The binder covered a surface of a thioredoxin family protein from Evansella made up of an exposed stretch of strand, neighbouring helices and a short loop. The binder was a nanobody, and its residues are numbered here sequentially along the chain, not by an antibody scheme.

Target sequence: MEKTESVEEIRSIIKEEEKVLLLIKTSNCSVCTAVEQQLDEFLHEREGLKAVKINIKDDQKVSGEYMVLTAPAVILFFHGKEIWRGARFISFSEMEQVLLKLG

Starting nanobody: QVQLVESGGGVVQPGRSLRLSCAASGSISRFLRIGWYRQAPGKQRELVASILILIDITNYADSVKGRFTISRDNSKNTMYLQMNSLKPEDTAVYYCYAEAGAELRDPGNPDGYYWGQGTQVTVSS

In silico complex, binder last:
Amino acid sequence: MEKTESVEEIRSIIKEEEKVLLLIKTSNCSVCTAVEQQLDEFLHEREGLKAVKINIKDDQKVSGEYMVLTAPAVILFFHGKEIWRGARFISFSEMEQVLLKLG
Amino acid sequence: QVQLVESGGGVVQPGRSLRLSCAASGSISRFLRIGWYRQAPGKQRELVASILILIDITNYADSVKGRFTISRDNSKNTMYLQMNSLKPEDTAVYYCYAEAGAELRDPGNPDGYYWGQGTQVTVSS
């Protein structure tokens, strides 16, 4: 999963790529670490999905840009448009359903 | 800023049907997700059914699969829950809800969830 360091970088990727998965995380967050590990496993061998992550410490505007109250949050974009998010309960089975439908 | 209003609840006998409606004050096509939760006395609120709007994926709780159908009419900004083969266990207050994405969230509701006031469904002989 590729690290990003700014909202501007994320916007560029979202505009350029057909399908984007964005993980928003914080430092010293065991839940974020667990979700990132699950995402890495979930994303194994998947094609056509650009997966990126950002730590809020690297650009604090991320919280306001994506209206994220708590980390971790996972957001899917399709053709530049937000289509799904998991912030409280991240359902990997639902994420899979979404990706299959797009694919 | 978005208002949701449920209707169609009532008292019915087991095995009968009800159709719930939820009218939105704005376009429902702009949300990430719409759906229904229910809460029985003394229990936590549970998901009943939902639609991921932009990709048109529906999900149902196991307890209602095959009996309940969620649908929508974008031209009327209304969503529906058709409830067939009702059981006493379906007795609850039913709430419609909508989840907004980042660009549609407002500062007064930053978690992006909008809820109706609820409509009572009672299944009793």
């Amino acid at each position: 999963m590729e690290k990003t360091e700014s909202v501007e970088e994320i916007r560029s990727i979202i505009k350029e790529e057909e399908k984007v998965l964005l993980l928003i995380k914080t430092s010293n967050c065991s839940v974020c670490t667990a979700v990132e590990q699950q995402l890495d496993e979930f994303l194994h061998e998947r094609e056509g999905l650009k997966a990126v992550k950002i730590n809020i410490k690297d650009d604090q505007k991320v919280s306001g840009e994506y209206m994220v109250l708590t980390a971790p949050a996972v957001i899917l974009f399709f053709h530049g448009k937000e289509i799904w998010r998991g912030a409280r309960f991240i359902s990997f089975s639902e994420m899979e359903q979404v990706l299959l439908k797009l694919g | 800023q978005v208002q949701l209003v449920e209707s169609g609840g009532g008292v019915v006998q087991p095995g009968r049907s009800l159709r719930l409606s939820c009218a939105a004050s704005g376009s429902i096509s702009r949300f990430l997700r719409i759906g229904w939760y229910r809460q029985a006395p003394g229990k936590q609120r549970e998901l009943v059914a939902s639609i991921l709007i932009l990709i048109d994926i529906t999900n149902y709780a196991d307890s209602v699969k095959g009996r309940f159908t969620i649908s929508r009419d974008n031209s009327k900004n209304t969503m529906y829950l058709q409830m067939n083969s009702l059981k006493p266990e379906d007795t609850a207050v039913y709430y419609c809800y909508a989840e907004a994405g980042a660009e549609l969230r407002d500062p007064g509701n930053p978690d992006g969830y909008y809820w109706g006031q609820g409509t009572q469904v009672t299944v009793s002989s």

At the outset, CDR1 lay against the target's strand from Glu82 to Arg85 and reached Glu94 on a helix. CDR2 spanned that strand and helix, while CDR3 met the strand and the region from Tyr66 to Leu69. All structures, and all verdicts on whether a substitution strengthened, weakened or maintained binding, came from computation rather than measurement. Each candidate was made from the best design so far, called the parent sequence, and compared with it.

## Candidate 1: Leu54Ser

Leu54 in CDR2, which rested against Lys81 and Ile83 of the target's strand, was replaced by a small, polar serine. Predicted affinity was essentially unchanged, and the parent sequence was kept. Serine lost the contact with Lys81 but stayed against Ile83 and formed a hydrogen bond to its backbone. Nearby, binder Ile55 gained contact with target Lys101, and binder Ile57 lost target Val98. The hydrogen bond may have offset the lost packing, or the leucine's bulk may have contributed little.

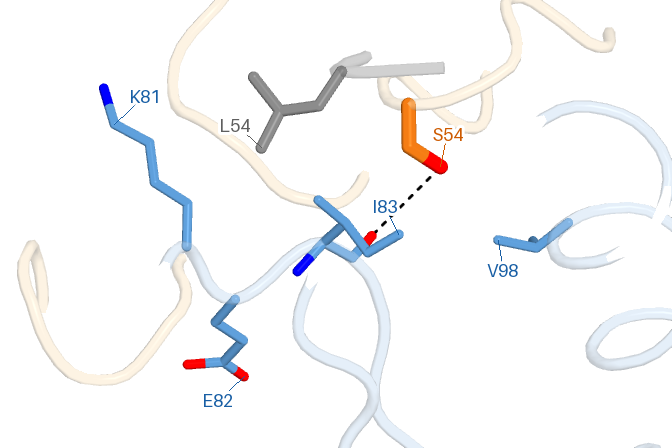
Leu54Ser is shown with the old side chain in gray, the new one in orange, and target Lys81, Glu82, Ile83 and Val98 in blue. In every panel, a dashed line is a polar contact in that particular model; the text counts only contacts that most of the models share.

## Candidate 2: Leu32Glu

In CDR1, Leu32 lay across target Glu82, Ile83 and Arg85. With glutamate in its place, the candidate ranked far worse and was dropped. The new side chain touched target Glu82 and Trp84, leaving Ile83 and Arg85 behind. Its negative charge sat close to that of Glu82, so repulsion probably added to the cost of losing the leucine's nonpolar fit.

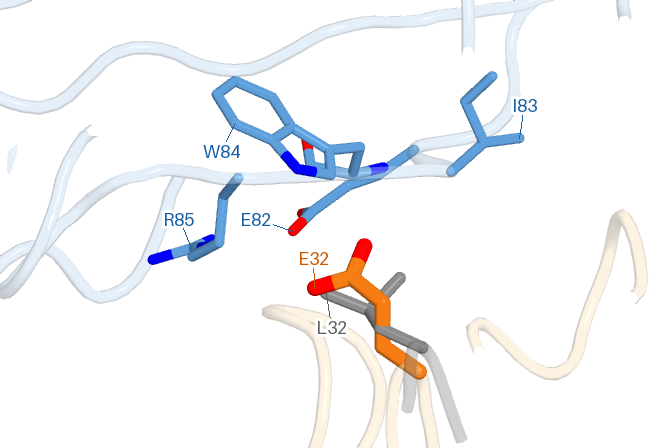
Leu32Glu is shown beside target Glu82, Ile83, Trp84 and Arg85.

## Candidate 3: Arg33Asp

Arg33 in CDR1 formed a salt bridge with Glu94 on the target's helix, and this substitution reversed its charge. Predicted affinity decreased sharply, so arginine stayed. The variant could not be placed reliably on the target, leaving its contacts unknown. A short, acidic side chain cannot pair with a glutamate as arginine does, which makes loss of the bridge the likely cause.

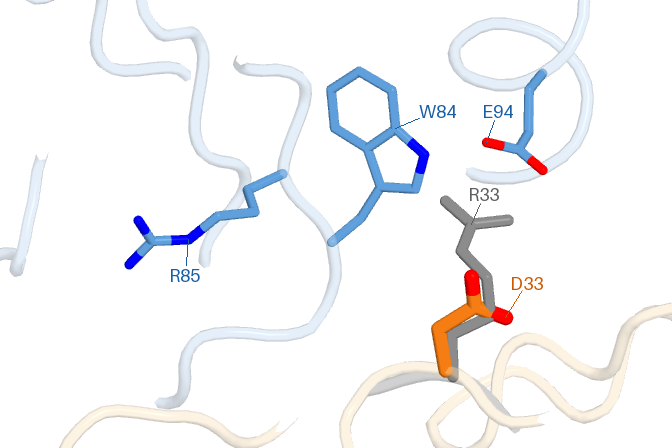
Arg33Asp is laid onto the parent sequence's pose, with target Trp84, Arg85 and Glu94.

## Candidate 4: Leu54Ile

Binder Leu54, in contact with target Lys81 and Ile83, was exchanged for isoleucine, which has the same size but branches nearer the backbone. The candidate ranked about level with the parent sequence and was not adopted. Isoleucine kept Ile83 and traded Lys81 for Val98 and Leu102 on the target's helix. Binder Ile55 picked up target Gln97 and Lys101, while binder Ile57 let go of Val98 and Lys101. Packing seems to have been redistributed with no net benefit.

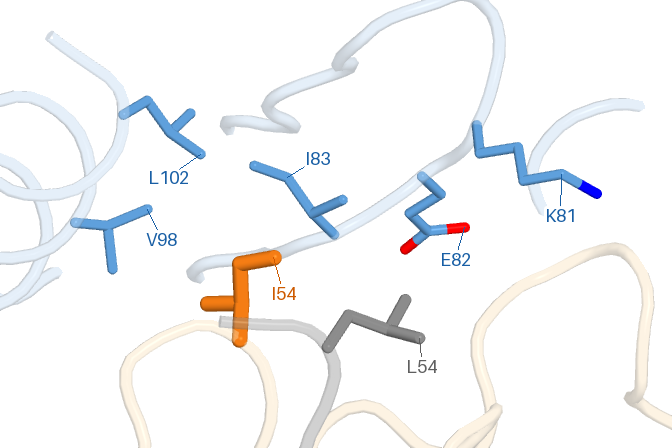
Leu54Ile appears with target Lys81, Glu82, Ile83, Val98 and Leu102.

## Candidate 5: Arg33Gln

Neutral, polar glutamine replaced binder Arg33, the salt-bridge partner of target Glu94. Predicted affinity was much lower, and the substitution was discarded. No dependable model of the complex emerged. Since glutamine brings no negative charge, the result suggested that losing arginine was damaging in itself, even without the repulsion that aspartate might have added.

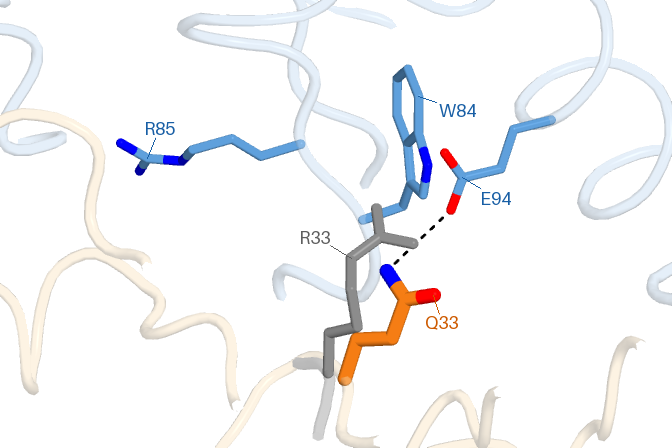
Arg33Gln is shown near target Trp84, Arg85 and Glu94.

## Candidate 6: Ile55Val

Ile55 in CDR2 sat against Val98 on the target's helix, and valine shortened it by one carbon. Predicted affinity increased, and this candidate became the parent sequence. Val55 touched the same target valine, so the contacts did not explain the gain. Possibly the smaller side chain, still branched and nonpolar, settled more easily against the helix.

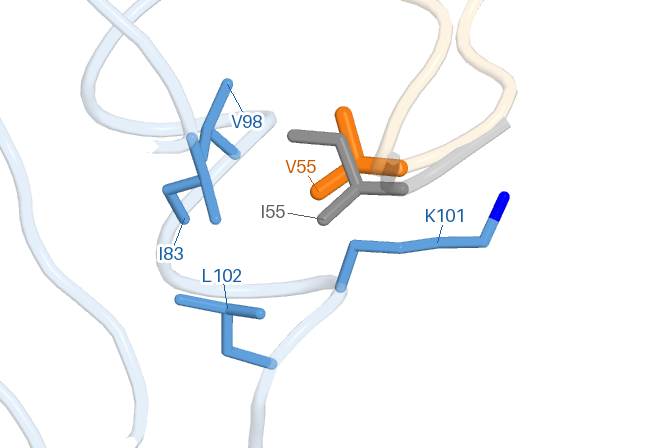
Ile55Val is drawn with target Ile83, Val98, Lys101 and Leu102.

## Candidate 7: Gly101Pro

Gly101 in CDR3, which only grazed target Glu82 and Arg85, was changed to proline. Predicted affinity held steady, and glycine was retained. The proline ring leaned on target Glu82, while binder Ile57 lost contact with target Val98. Proline restricts a backbone far more than glycine does, but any benefit from stiffening or added packing was apparently small or cancelled out.

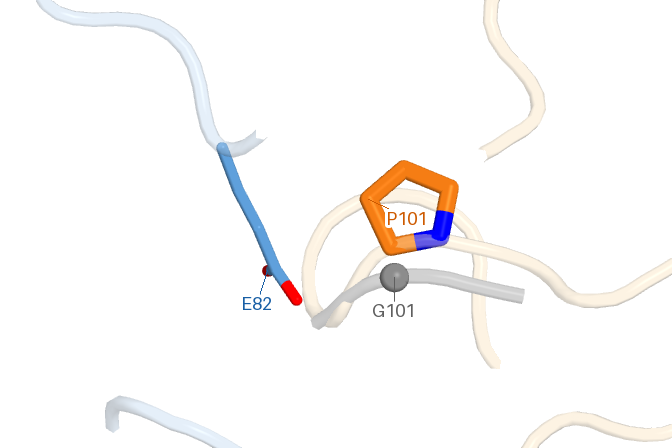
Gly101Pro is shown next to target Glu82.

## Candidate 8: Leu32Ser

Serine took the place of binder Leu32, removing most of the side chain that covered target Glu82, Ile83 and Arg85. The candidate ranked far worse than the parent sequence and was set aside. Its position on the target was too uncertain for contacts to be read. Serine is uncharged, so the result pointed to a need for the leucine's nonpolar packing, beyond simply avoiding an acid here.

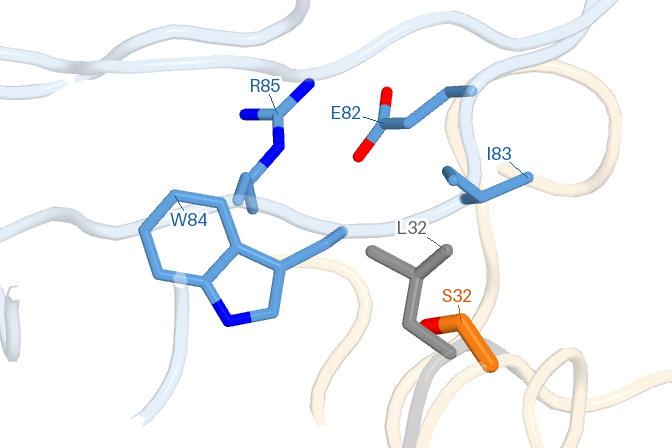
Leu32Ser appears alongside target Glu82, Ile83, Trp84 and Arg85.

## Candidate 9: Leu52His

Leu52 in CDR2 nestled against Trp84 on the target's strand and Glu94 on its helix. Substituting histidine made predicted affinity much lower, and leucine was kept. Histidine formed a hydrogen bond to the backbone of target Ile83 and touched Val98, but no longer met Trp84 or Glu94. A flat, polar ring was probably a poor substitute for leucine against the tryptophan, even with a new hydrogen bond.

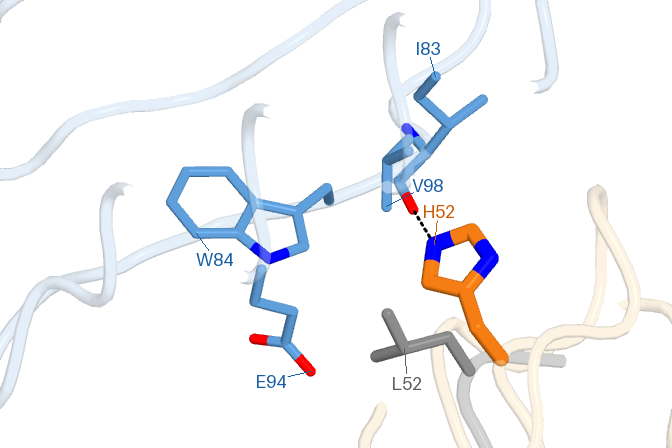
Leu52His is shown among target Ile83, Trp84, Glu94 and Val98.

## Candidate 10: Leu32Met

Binder Leu32, lying on target Glu82, Ile83 and Arg85, was changed to methionine, which is also nonpolar but unbranched and more flexible. Predicted affinity decreased steeply, and the parent sequence stood. Methionine touched target Trp84 and Arg85 but not Glu82 or Ile83. Binder Asn59 gained a hydrogen bond to target Gln97, while binder Arg105 lost its bond to the backbone of target Met67. Taken with glutamate and serine, this suggested that the site depended on leucine's shape as well as its hydrophobicity.

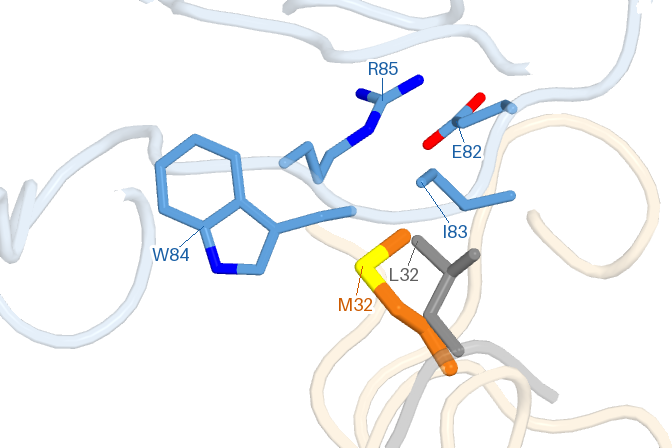
Leu32Met is drawn beside target Glu82, Ile83, Trp84 and Arg85.

## Candidate 11: Asp56Gly

Asp56 in CDR2 made only glancing contact with target Lys101, and glycine removed its side chain altogether. The candidate ranked about the same and was not carried forward. Gly56 had no lasting contact with the target, although binder Leu54 now reached target Phe78. Despite their opposite charges, the aspartate and lysine had probably contributed little as a pair.

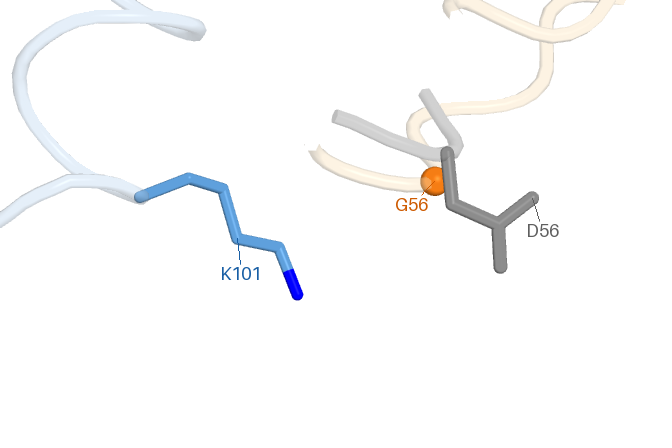
Asp56Gly is shown with target Lys101.

## Candidate 12: Leu54Ala

Binder Leu54, still against target Lys81 and Ile83, was trimmed to alanine. Predicted affinity was higher, and Leu54Ala joined Ile55Val in the parent sequence. Alanine kept the contact with Ile83 and lost Lys81, and binder Ile57 lost target Val98, so added contacts could not account for the gain. A small nonpolar group may have fitted the strand without the bulk of leucine or isoleucine, or the cost of burying serine's hydroxyl. However, serine and isoleucine were tried before Ile55Val was present, which limits the comparison.

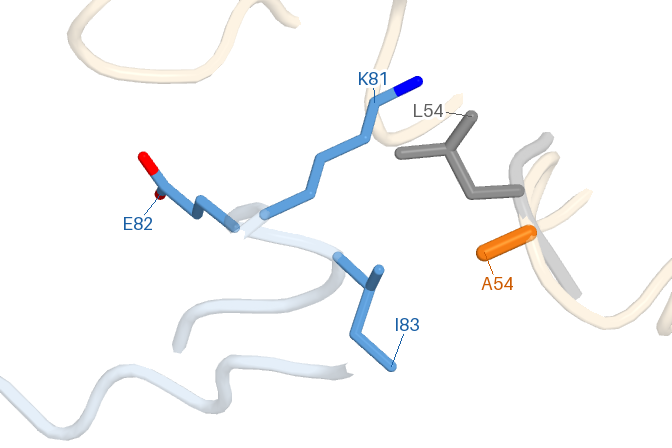
Leu54Ala appears with target Lys81, Glu82 and Ile83.

## Candidate 13: Arg33Ile

Branched, nonpolar isoleucine was substituted for binder Arg33, which paired with target Glu94. This candidate ranked far worse and was rejected. The modelling gave no trustworthy arrangement of the two proteins. Isoleucine has neither the reach nor the charge of arginine, and its hydrophobic surface apparently could not make up for the salt bridge.

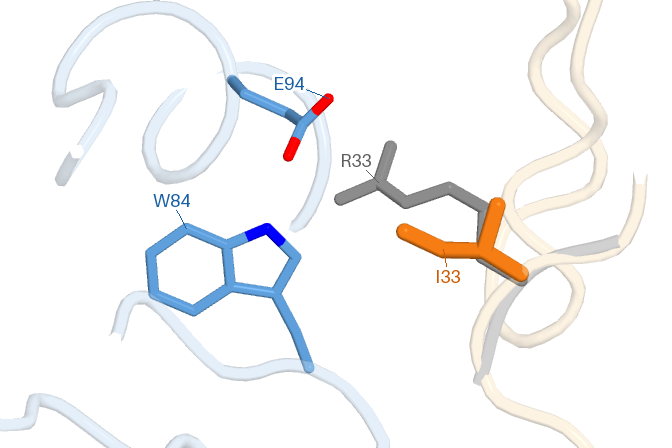
Arg33Ile is laid onto the parent sequence's pose, with target Trp84 and Glu94.

## Candidate 14: Tyr113Ala

Tyr113 in CDR3, which had no persistent contact with the target, was reduced to alanine. There was no appreciable change in predicted affinity, and tyrosine stayed. Alanine did not engage the target either, suggesting that the aromatic ring mattered little to the modelled interface.

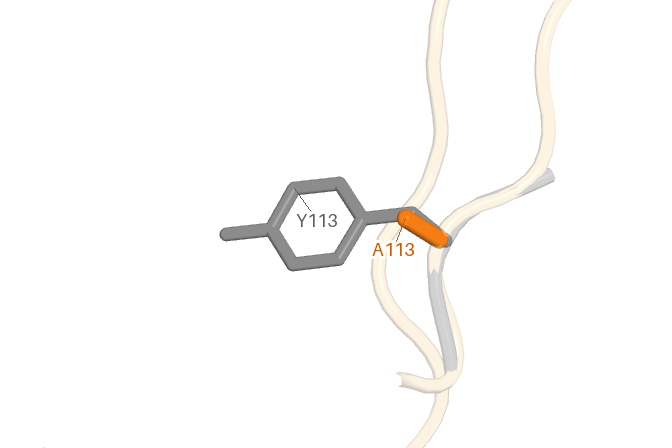
Tyr113Ala is shown with no target residue close enough to draw.

## Candidate 15: Ile53Val

Ile53 lay between contacting residues of CDR2 without consistently touching the target itself. Shortening it to valine left predicted affinity about where it was, so the parent sequence was unchanged. Valine likewise made no stable contact. The same substitution had helped at binder position 55, and the difference may be that the side chain there faced the target.

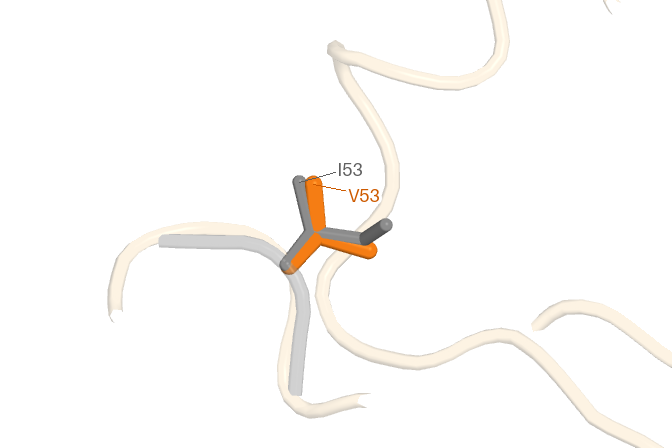
Ile53Val is shown without target residues, as none lies near enough.

## Candidate 16: Arg30Ser

Arg30 in CDR1, which had no regular partner on the target, was replaced by serine. The candidate ranked on a par with the parent sequence and was not taken up. Serine found no partner either. Removing a positive charge from this loop was therefore tolerated, which suggested that binder Arg33 mattered through its specific pairing rather than through overall charge.

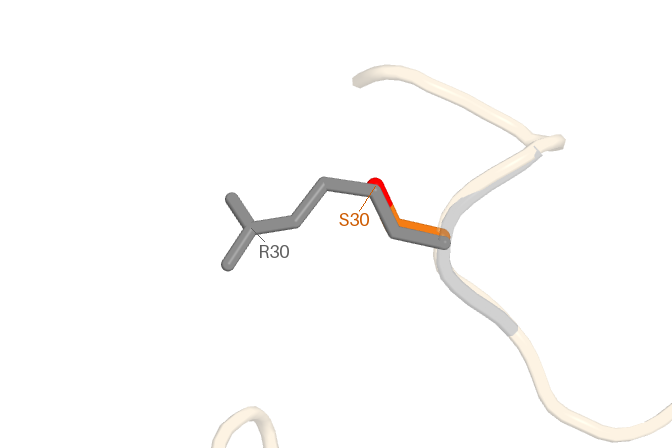
Arg30Ser appears with no target residue within drawing range.

## Candidate 17: Arg105Asp

Arg105 in CDR3 hydrogen-bonded to the backbone of target Met67 and lay against both Met67 and Arg85, close to the latter's positive charge. When aspartate replaced it, predicted affinity decreased, and arginine was retained. Aspartate only brushed Met67 and formed no salt bridge with Arg85. Elsewhere, the backbone of binder Val55 gained a hydrogen bond to target Lys101, and binder Ile57 regained target Val98. The arginine's reach and hydrogen bond were probably worth more than these gains and the relief of repulsion.

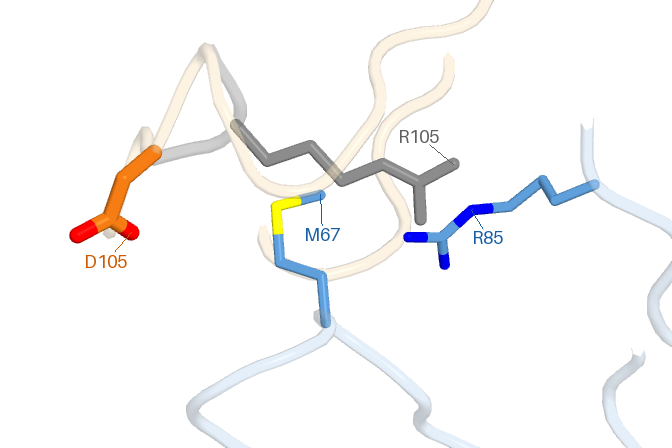
Arg105Asp is drawn with target Met67 and Arg85.

## Candidate 18: Arg33Phe

Phenylalanine put a large aromatic ring where binder Arg33 had bridged to target Glu94. Predicted affinity was far lower, and the substitution was not kept. The variant had no well-defined placement on the target. Acidic, neutral polar, aliphatic and aromatic replacements had all fared similarly, most simply explained by their shared inability to form the salt bridge.

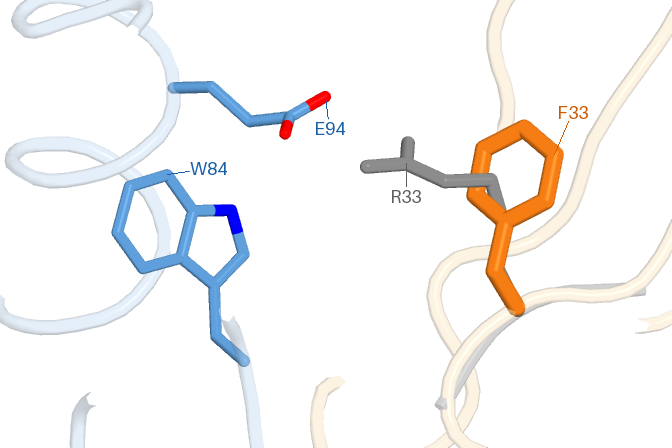
Arg33Phe is laid onto the parent sequence's pose, beside target Trp84 and Glu94.

## The resulting design and what the target favors

The best design was Leu54Ala/Ile55Val, which ranked better than the starting nanobody and had a confidently predicted interface.

Final sequence: QVQLVESGGGVVQPGRSLRLSCAASGSISRFLRIGWYRQAPGKQRELVASILIAVDITNYADSVKGRFTISRDNSKNTMYLQMNSLKPEDTAVYYCYAEAGAELRDPGNPDGYYWGQGTQVTVSS

In its model, binder Ala54 rested on target Ile83. Binder Val55 met target Val98, Lys101 and Leu102, and binder Ile57 lay against target Gln97 and Lys101.

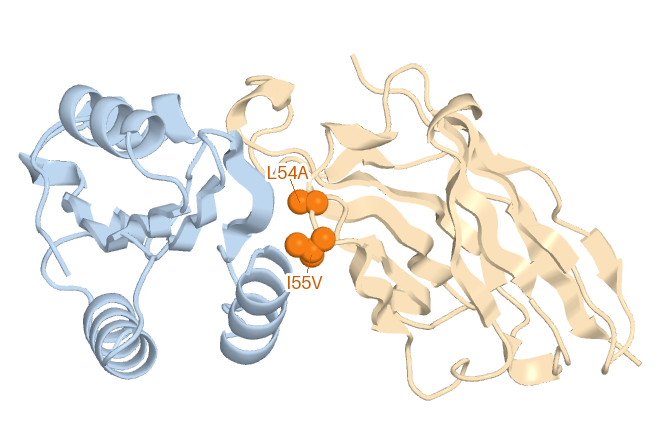
The whole final complex is shown with the target in pale blue, the binder in pale orange, and the side chains changed by Leu54Ala/Ile55Val as orange spheres.

The predictions favored keeping the binder residues that appeared to carry the interface: Arg33 for its salt bridge to target Glu94, Leu32 for its branched, nonpolar fit along the strand, and Leu52 for its packing against target Trp84. Binder Arg105, reaching the backbone of target Met67, was preferred to aspartate despite the like charge nearby. Binder Ala102 and Pro110 also contacted the target's Tyr66 to Leu69 region, with Ala102 making a backbone hydrogen bond to target Glu82, but neither was varied.

Higher predicted affinity came from smaller nonpolar side chains in CDR2, alanine at 54 and valine at 55, whereas the substitutions tried at binder positions 30, 53, 56, 101 and 113 made little difference. The predictions argued against removing the positive charge at 33, putting an acidic, small polar or even flexible nonpolar residue at 32, trading the leucine at 52 for a polar ring, or placing a short acid at 105.